Designing a minibinder against ribosomal protein bS6

How do you fit helices against a surface that is part greasy and part charged? That is the problem posed by this site on small ribosomal subunit protein bS6, from a Deltaproteobacteria bacterium. Its strands display leucine, isoleucine and aromatic rings, which favor burial, alongside lysine, arginine and glutamate, which need water or polar partners. Every structure here is a computed model, and every binding outcome is a prediction drawn from such models.

The target sequence: MTSYMKYYETLYLIRPDLEVEDYKGVIEKYHKIIEANNGVIINVDEWGKRSLAYNVERFRDGFYVLVRFCGEPDLPDKLLKDFRLDESVLKYIVVKLKDSVDPEELKQGDTSSASEANKKEEVKAKDGSK

The starting binder, a helical protein of 91 residues: SKEELEEALKVAKEKLEIGDITFSSVANVIAILAGNESFKELYKKLSKEAEDLGLKNLFSGPKNDTEEARKFRKKVLEELIKFVEEELKKQ

Structure prediction before any mutation:
Amino acid sequence: MTSYMKYYETLYLIRPDLEVEDYKGVIEKYHKIIEANNGVIINVDEWGKRSLAYNVERFRDGFYVLVRFCGEPDLPDKLLKDFRLDESVLKYIVVKLKDSVDPEELKQGDTSSASEANKKEEVKAKDGSK
Amino acid sequence: SKEELEEALKVAKEKLEIGDITFSSVANVIAILAGNESFKELYKKLSKEAEDLGLKNLFSGPKNDTEEARKFRKKVLEELIKFVEEELKKQ
Repeated sequence: MTSYMKYYETLYLIRPDLEVEDYKGVIEKYHKIIEANNGVIINVDEWGKRSLAYNVERFRDGFYVLVRFCGEPDLPDKLLKDFRLDESVLKYIVVKLKDSVDPEELKQGDTSSASEANKKEEVKAKDGSK
Repeated sequence: SKEELEEALKVAKEKLEIGDITFSSVANVIAILAGNESFKELYKKLSKEAEDLGLKNLFSGPKNDTEEARKFRKKVLEELIKFVEEELKKQ
């Protein structure tokens, strides 16, 4: 166990008129920003091109990406700075889902059932026996 | 803004009326609301409710089309409408 981190989710909308390689480049840019700022990516869902119910800056379509990641308290502000300047990103939101998570447990998925059984002893040990 | 709130309300009501309750329909309304700071608390609340139901996220996952996921997405749109109506009263 190294440290607990904040747990975040971002949903962002990429303009539809980019080449496939450029779409991947935008996605990689934000993965690199997250990781360069000590973040840990948990899940990436690319939804593909979708029709919008309204025009976003003259576009009727867009490419949604949903990312869940862990990081320090200032990571969302760093993402928002880059989103705001990025002409490829039409809309974006970053939300904190949880205050404290263990990134390794999130990556492992359902290993928590055995860990849940042992939580009582870990809490007691954490409670100052060290 | 008031204009974004009115657009979000229009889109959400149209989607509910025609029964177009897909993950992209939910995302389209959320994208309109993305600049509203008070909306982030509703987003977090709905994400927690999805987790409690065993759903992947508040959109119910990009490929999840179960009856439970559709029911939750309908609830999400209803909550988004309620949020927007409350925000418009403040304008």

Each variant is built on, and compared with, the best design so far, called the incumbent.

Variant 1. Do Ala34 to Val in helix 2, Glu51 to Asp in helix 3 and Lys56 to Tyr in a loop make the association less stable? Result: yes, it is predicted to be less stable. Val34 presses on target Lys91, Tyr92 and Ile93, where alanine made only slight contact. Asp51 switches its salt bridge from target Lys98 to Arg68, and Tyr56 trades a salt bridge with target Asp45 for a backbone hydrogen bond to Arg68. The binder shifts, and no single mutation can be blamed.

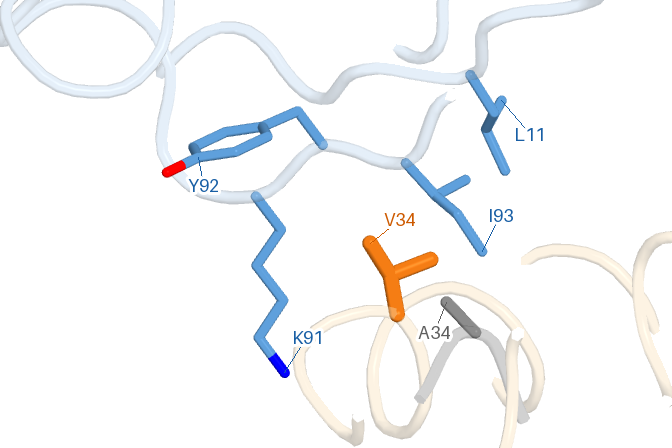
Ala34 to Val beside target Leu11, Lys91, Tyr92 and Ile93, with the old side chain in gray, the new one in orange and target residues in blue. Here and below, any dashes link polar atoms that lie close in one sampled model; the text counts only contacts that most of the models share.

Variant 2. Briefly: Ala31 to Leu, in helix 2, and binding? Result: predicted to improve it. Alanine rests only against target Lys91, while leucine also reaches Leu11, Tyr64, Tyr92 and Ile93. The larger side chain probably fills a hydrophobic space that a methyl group leaves open. This variant becomes the incumbent, and Leu31 is carried forward.

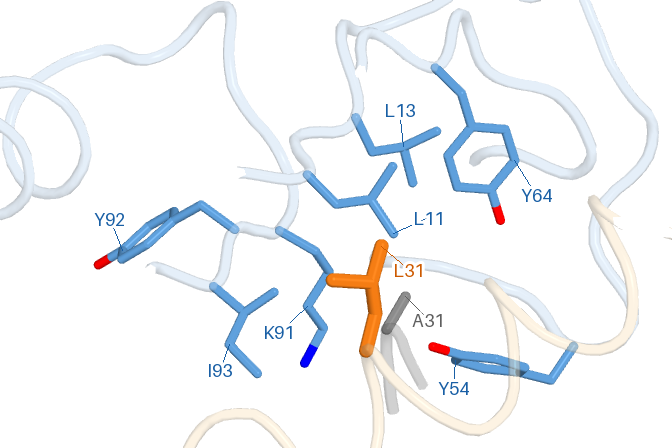
Ala31 to Leu among target Leu11, Leu13, Tyr54, Tyr64, Lys91, Tyr92 and Ile93.

Variant 3. If we introduce Glu7 to Arg in helix 1, Ile32 to Leu in helix 2 and Ser47 to Gln in helix 3, does binding go down? Result: yes, predicted binding drops. Arg7 leans on target Tyr54 more than glutamate did, and Leu32 keeps isoleucine's contact with that ring. Gln47 hydrogen-bonds to target Arg68 and meets Leu97, going beyond serine's faint contacts. Binder Asn57 loses target Leu66, but these mostly favorable-looking changes do not explain the decline.

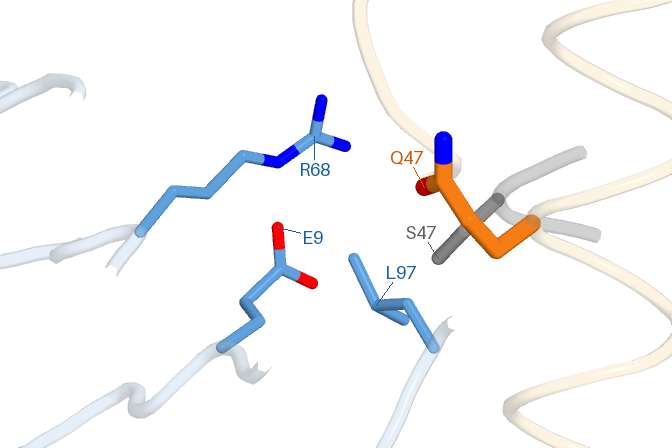
Ser47 to Gln with target Glu9, Arg68 and Leu97.

Variant 4. What happens when the binder carries Ala27 to Pro, in helix 2? Result: predicted binding deteriorates sharply. Proline sits against target Trp47 and Tyr64 just as alanine does, although binder Ser24 loses target Arg50. The likely cost lies in the backbone: proline has no amide hydrogen to donate within a helix, and its ring may strain this one where it meets the target.

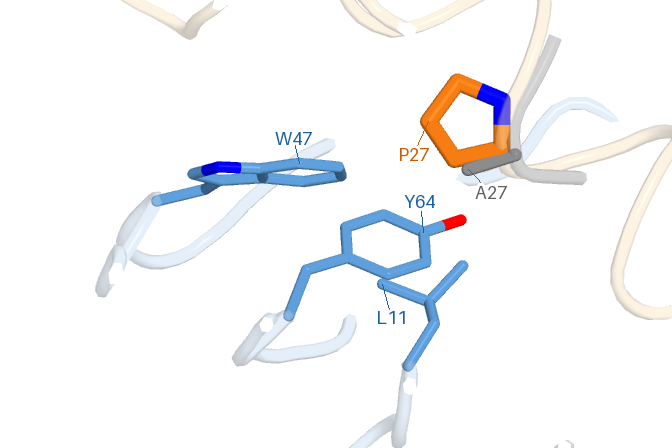
Ala27 to Pro with target Leu11, Trp47 and Tyr64.

Variant 5. Does Phe23 to Lys, in helix 2, make the association less stable? Result: no, modeled stability is about the same. Phenylalanine lies against target Trp47 and Arg50. Lysine keeps the Trp47 contact but brings its positive charge near Arg50. Its long carbon chain may stand in for the ring while its tip stays in water. The incumbent is retained.

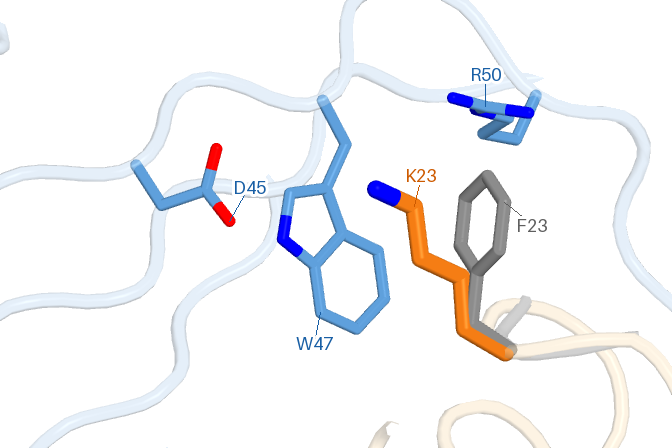
Phe23 to Lys with target Asp45, Trp47 and Arg50.

Variant 6. Briefly: Lys40 to Tyr and Tyr43 to Val in helix 3, plus Lys56 to Tyr in the loop, and binding? Result: predicted to impair it severely. The model finds no reliable placement, so the new contacts are unknown. In the incumbent, Lys40 hydrogen-bonds to the backbone of target Val94, Tyr43 to target Glu9, and the backbone of Lys56 to target Arg68. Valine cannot supply tyrosine's hydroxyl or reach, which is one plausible contributor.

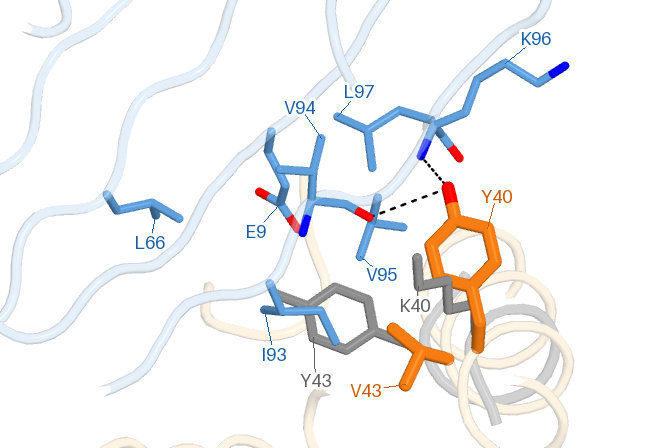
Tyr43 to Val and Lys40 to Tyr, with target Glu9, Leu66 and Ile93 through Leu97.

Variant 7. With Phe23 to Tyr in helix 2, and Phe39 to Leu and Lys40 to Asp in helix 3, does binding go down? Result: no, it holds steady in the prediction. Tyr23 keeps target Trp47 but leaves Arg50. Leu39 only grazes target Ile93, on which phenylalanine rested, and Asp40 loses the hydrogen bond to target Val94. New contacts, from binder Ile30 to target Ile93 and binder Tyr43 to target Leu97, may compensate. The incumbent stays.

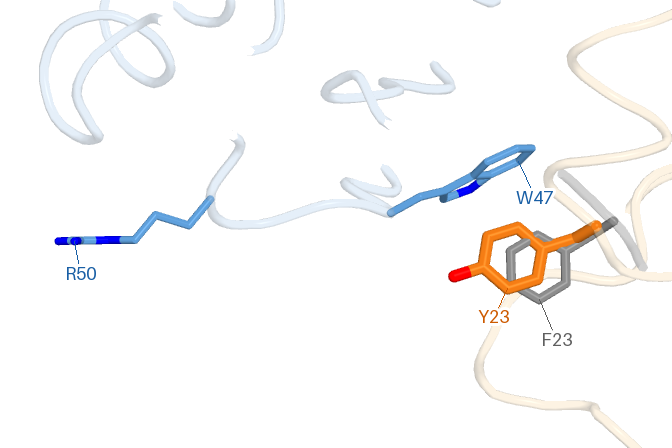
Phe23 to Tyr with target Trp47 and Arg50.

Variant 8. What happens with Phe23 to Tyr and Ala34 to Val in helix 2, plus Pro62 to Leu in a loop? Result: binding probably deteriorates, according to the model. Tyr23 again keeps only target Trp47, and Val34 touches target Ile93 as alanine does. Leu62 abandons proline's contact with Trp47, while binder Leu31 loses target Tyr92 and Ile93. Valine might be crowding Leu31, a helical turn away, but it is not tested alone.

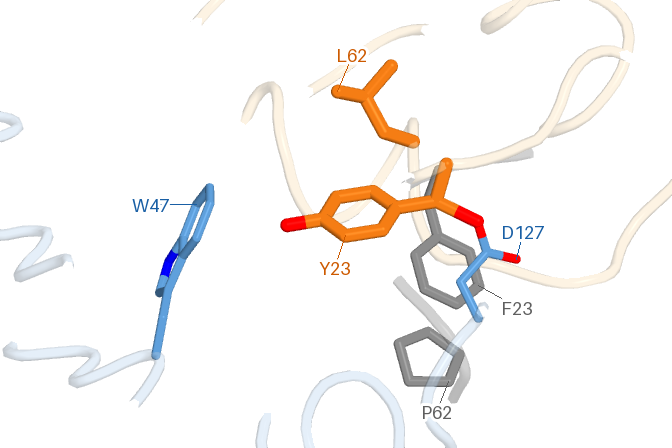
Phe23 to Tyr and Pro62 to Leu with target Trp47 and Asp127, the old binder overlaid on the new pose.

Variant 9. Do Val11 to Met in helix 1, Lys40 to Phe in helix 3 and Phe59 to Met in a loop make the association less stable? Result: yes, computed stability falls. Met11 loses valine's light touch on target Ala53 and Tyr54. Phe40 covers target Ile93 and Val95 but cannot hydrogen-bond to Val94. Met59 keeps target Leu11 and Trp47 and loses Leu66. The added hydrophobic contact apparently fails to repay these losses.

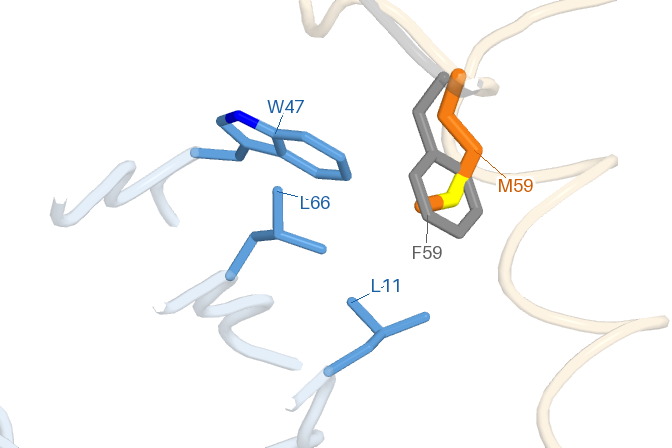
Phe59 to Met with target Leu11, Trp47 and Leu66, the old binder overlaid on the new pose.

Variant 10. Briefly: Ser1 to Gly at the chain's start, with Phe23 to Lys and Ala27 to Gly in helix 2, and binding? Result: predicted to improve it. Position 1 makes no lasting target contact either way, and Lys23 again lies on target Trp47 near Arg50. Gly27 only brushes target Leu11, Trp47 and Tyr64, where alanine rested on the last two. Meanwhile, binder Asn28 gains a backbone hydrogen bond to target Tyr64, and binder Val11 and Ile30 pick up target Ala53 and Ile93, respectively. Removing the methyl may let helix 2 settle better, though Gly27 is not isolated. All three mutations pass into the new incumbent.

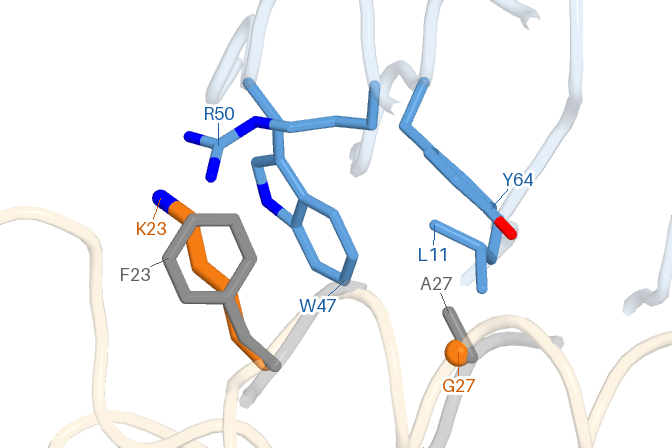
Phe23 to Lys and Ala27 to Gly with target Leu11, Trp47, Arg50 and Tyr64.

Variant 11. If we introduce Leu31 to Tyr in helix 2, Tyr43 to Thr in helix 3 and Asn57 to Trp in a loop, does binding go down? Result: yes, predicted binding drops steeply. No trustworthy pose emerges. Tyrosine may be too large for leucine's niche around target Leu11 and Tyr64, and threonine too short to reach target Glu9. Tryptophan adds bulk where asparagine only skimmed target Glu9, Leu66 and Arg68. Any of these could contribute.

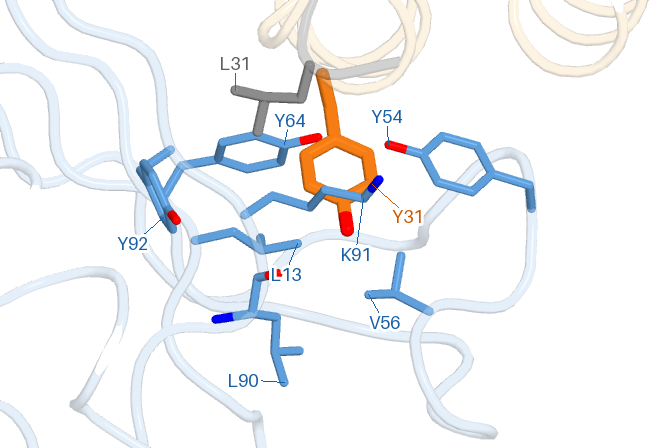
Leu31 to Tyr near target Leu13, Tyr54, Tyr64, Lys91 and Tyr92, the variant overlaid on the earlier design's pose.

Variant 12. What happens when the binder carries Lys71 to Glu, in helix 4? Result: predicted binding stays about level. Neither side chain makes a persistent contact with the target, which probably explains why reversing the charge matters so little. The mutation is not kept.

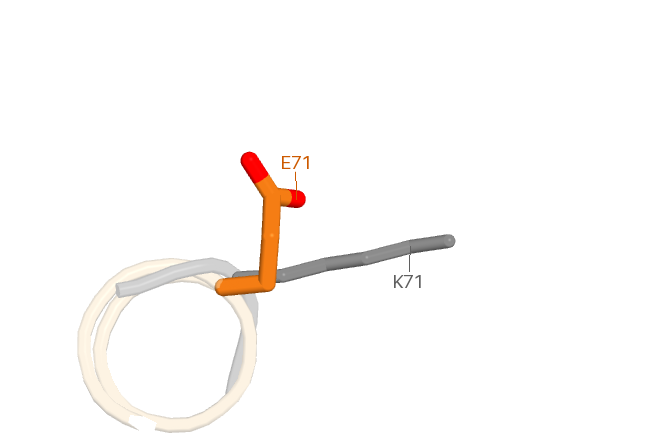
Lys71 to Glu, with no target residue near enough to be drawn.

Variant 13. Does Asn28 to Trp, in helix 2, make the association less stable? Result: no, predicted stability is about the same. Asparagine nestles against the target loop from Leu52 to Tyr54, hydrogen-bonding to that loop and to target Tyr64. Tryptophan instead meets the target's Leu13, Phe59, Arg60 and Lys91, and the binder shifts. A broad new contact surface seems to offset the lost hydrogen bonds. The incumbent keeps Asn28.

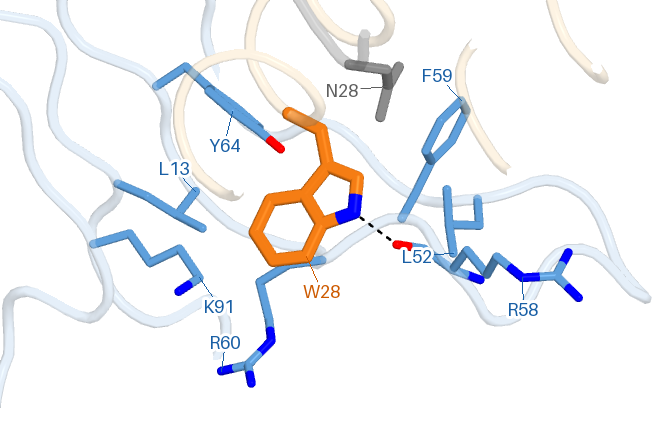
Asn28 to Trp among target Leu13, Leu52, Arg58, Phe59, Arg60, Tyr64 and Lys91.

Variant 14. Briefly: Asn28 to Val and Ala34 to Asn in helix 2, plus Phe59 to Met in the loop, and binding? Result: predicted to impair it greatly. The binder docks differently. Val28 leaves asparagine's hydrogen bonds behind for target Leu11 and Val95, while Asn34 moves from target Ile93 to bond with the backbone of Ala53 and Tyr54. Met59 leaves the patch around target Trp47 and hardly reaches Ile93. The new arrangement appears to be a poor substitute.

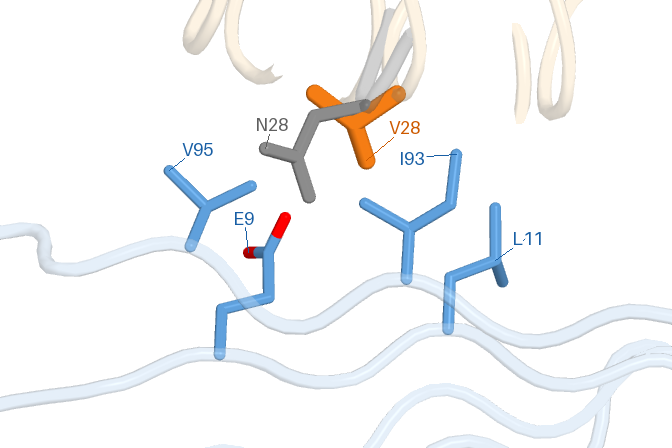
Asn28 to Val with target Glu9, Leu11, Ile93 and Val95, the old binder overlaid on the new pose.

Variant 15. With Ala34 to Tyr in helix 2, Lys44 to Arg in helix 3 and Phe59 to Ser in the loop, does binding go down? Result: yes, it falls heavily in the prediction. The model cannot place the binder with confidence. Tyrosine adds bulk where alanine meets target Ile93, arginine replaces a lysine lying on target Leu97, and serine removes the ring that covers target Leu11, Trp47 and Leu66. Crowding and lost burial are both plausible causes.

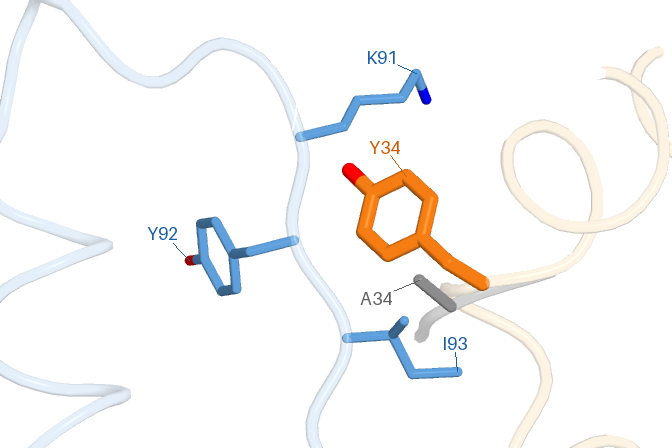
Ala34 to Tyr with target Lys91, Tyr92 and Ile93.

Variant 16. What happens when the binder carries only Phe59 to Leu, in the loop? Result: predicted binding deteriorates sharply. Leucine touches the same target residues as phenylalanine, Leu11, Trp47 and Leu66, so the contacts alone do not explain it. A broad, flat ring probably fits this patch better than an aliphatic chain, which agrees with the losses in variants carrying methionine or serine here.

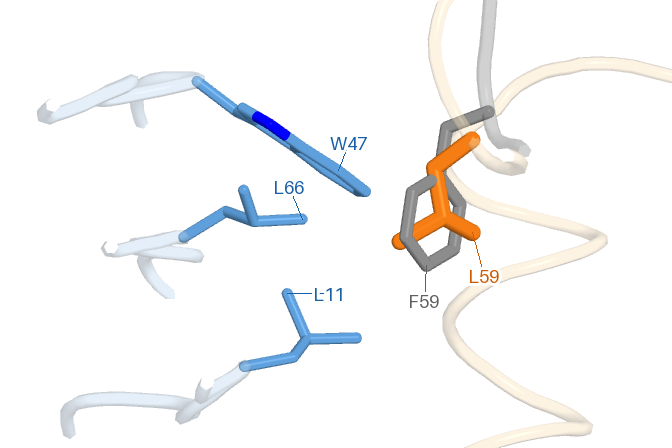
Phe59 to Leu with target Leu11, Trp47 and Leu66, the old binder overlaid on the new pose.

The best design overall is variant 10, which carries Ser1 to Gly, Phe23 to Lys, Ala27 to Gly and Ala31 to Leu. It is predicted to bind better than the start, with a confidently modeled interface.

Its sequence: GKEELEEALKVAKEKLEIGDITKSSVGNVILILAGNESFKELYKKLSKEAEDLGLKNLFSGPKNDTEEARKFRKKVLEELIKFVEEELKKQ

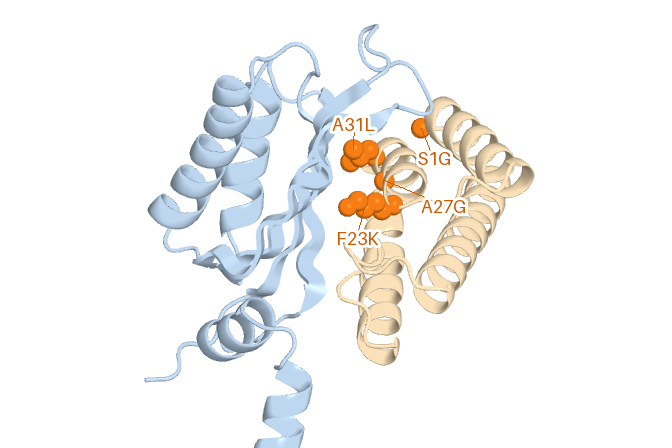
The final complex, with the target in pale blue, the binder in pale orange and side chains that differ from the start as orange spheres.

What does this target want? The predictions most clearly favor leucine at binder position 31, among target Leu11, Tyr64 and Ile93, and phenylalanine at 59, over target Leu11, Trp47 and Leu66. They also favor keeping binder Tyr43, which bonds to target Glu9, and a small residue at 34, though both rest on combined mutations. Position 27 suits glycine or alanine. Binder Asn28 supplies hydrogen bonds around the target's Ala53 loop, yet tryptophan does about as well in a shifted pose. Positions 23 and 71 tolerate a change of charge.

The predictions argue against proline at 27 and against trading the ring at 59 for leucine. More tentatively, they discourage shortening Tyr43 or enlarging Ala34.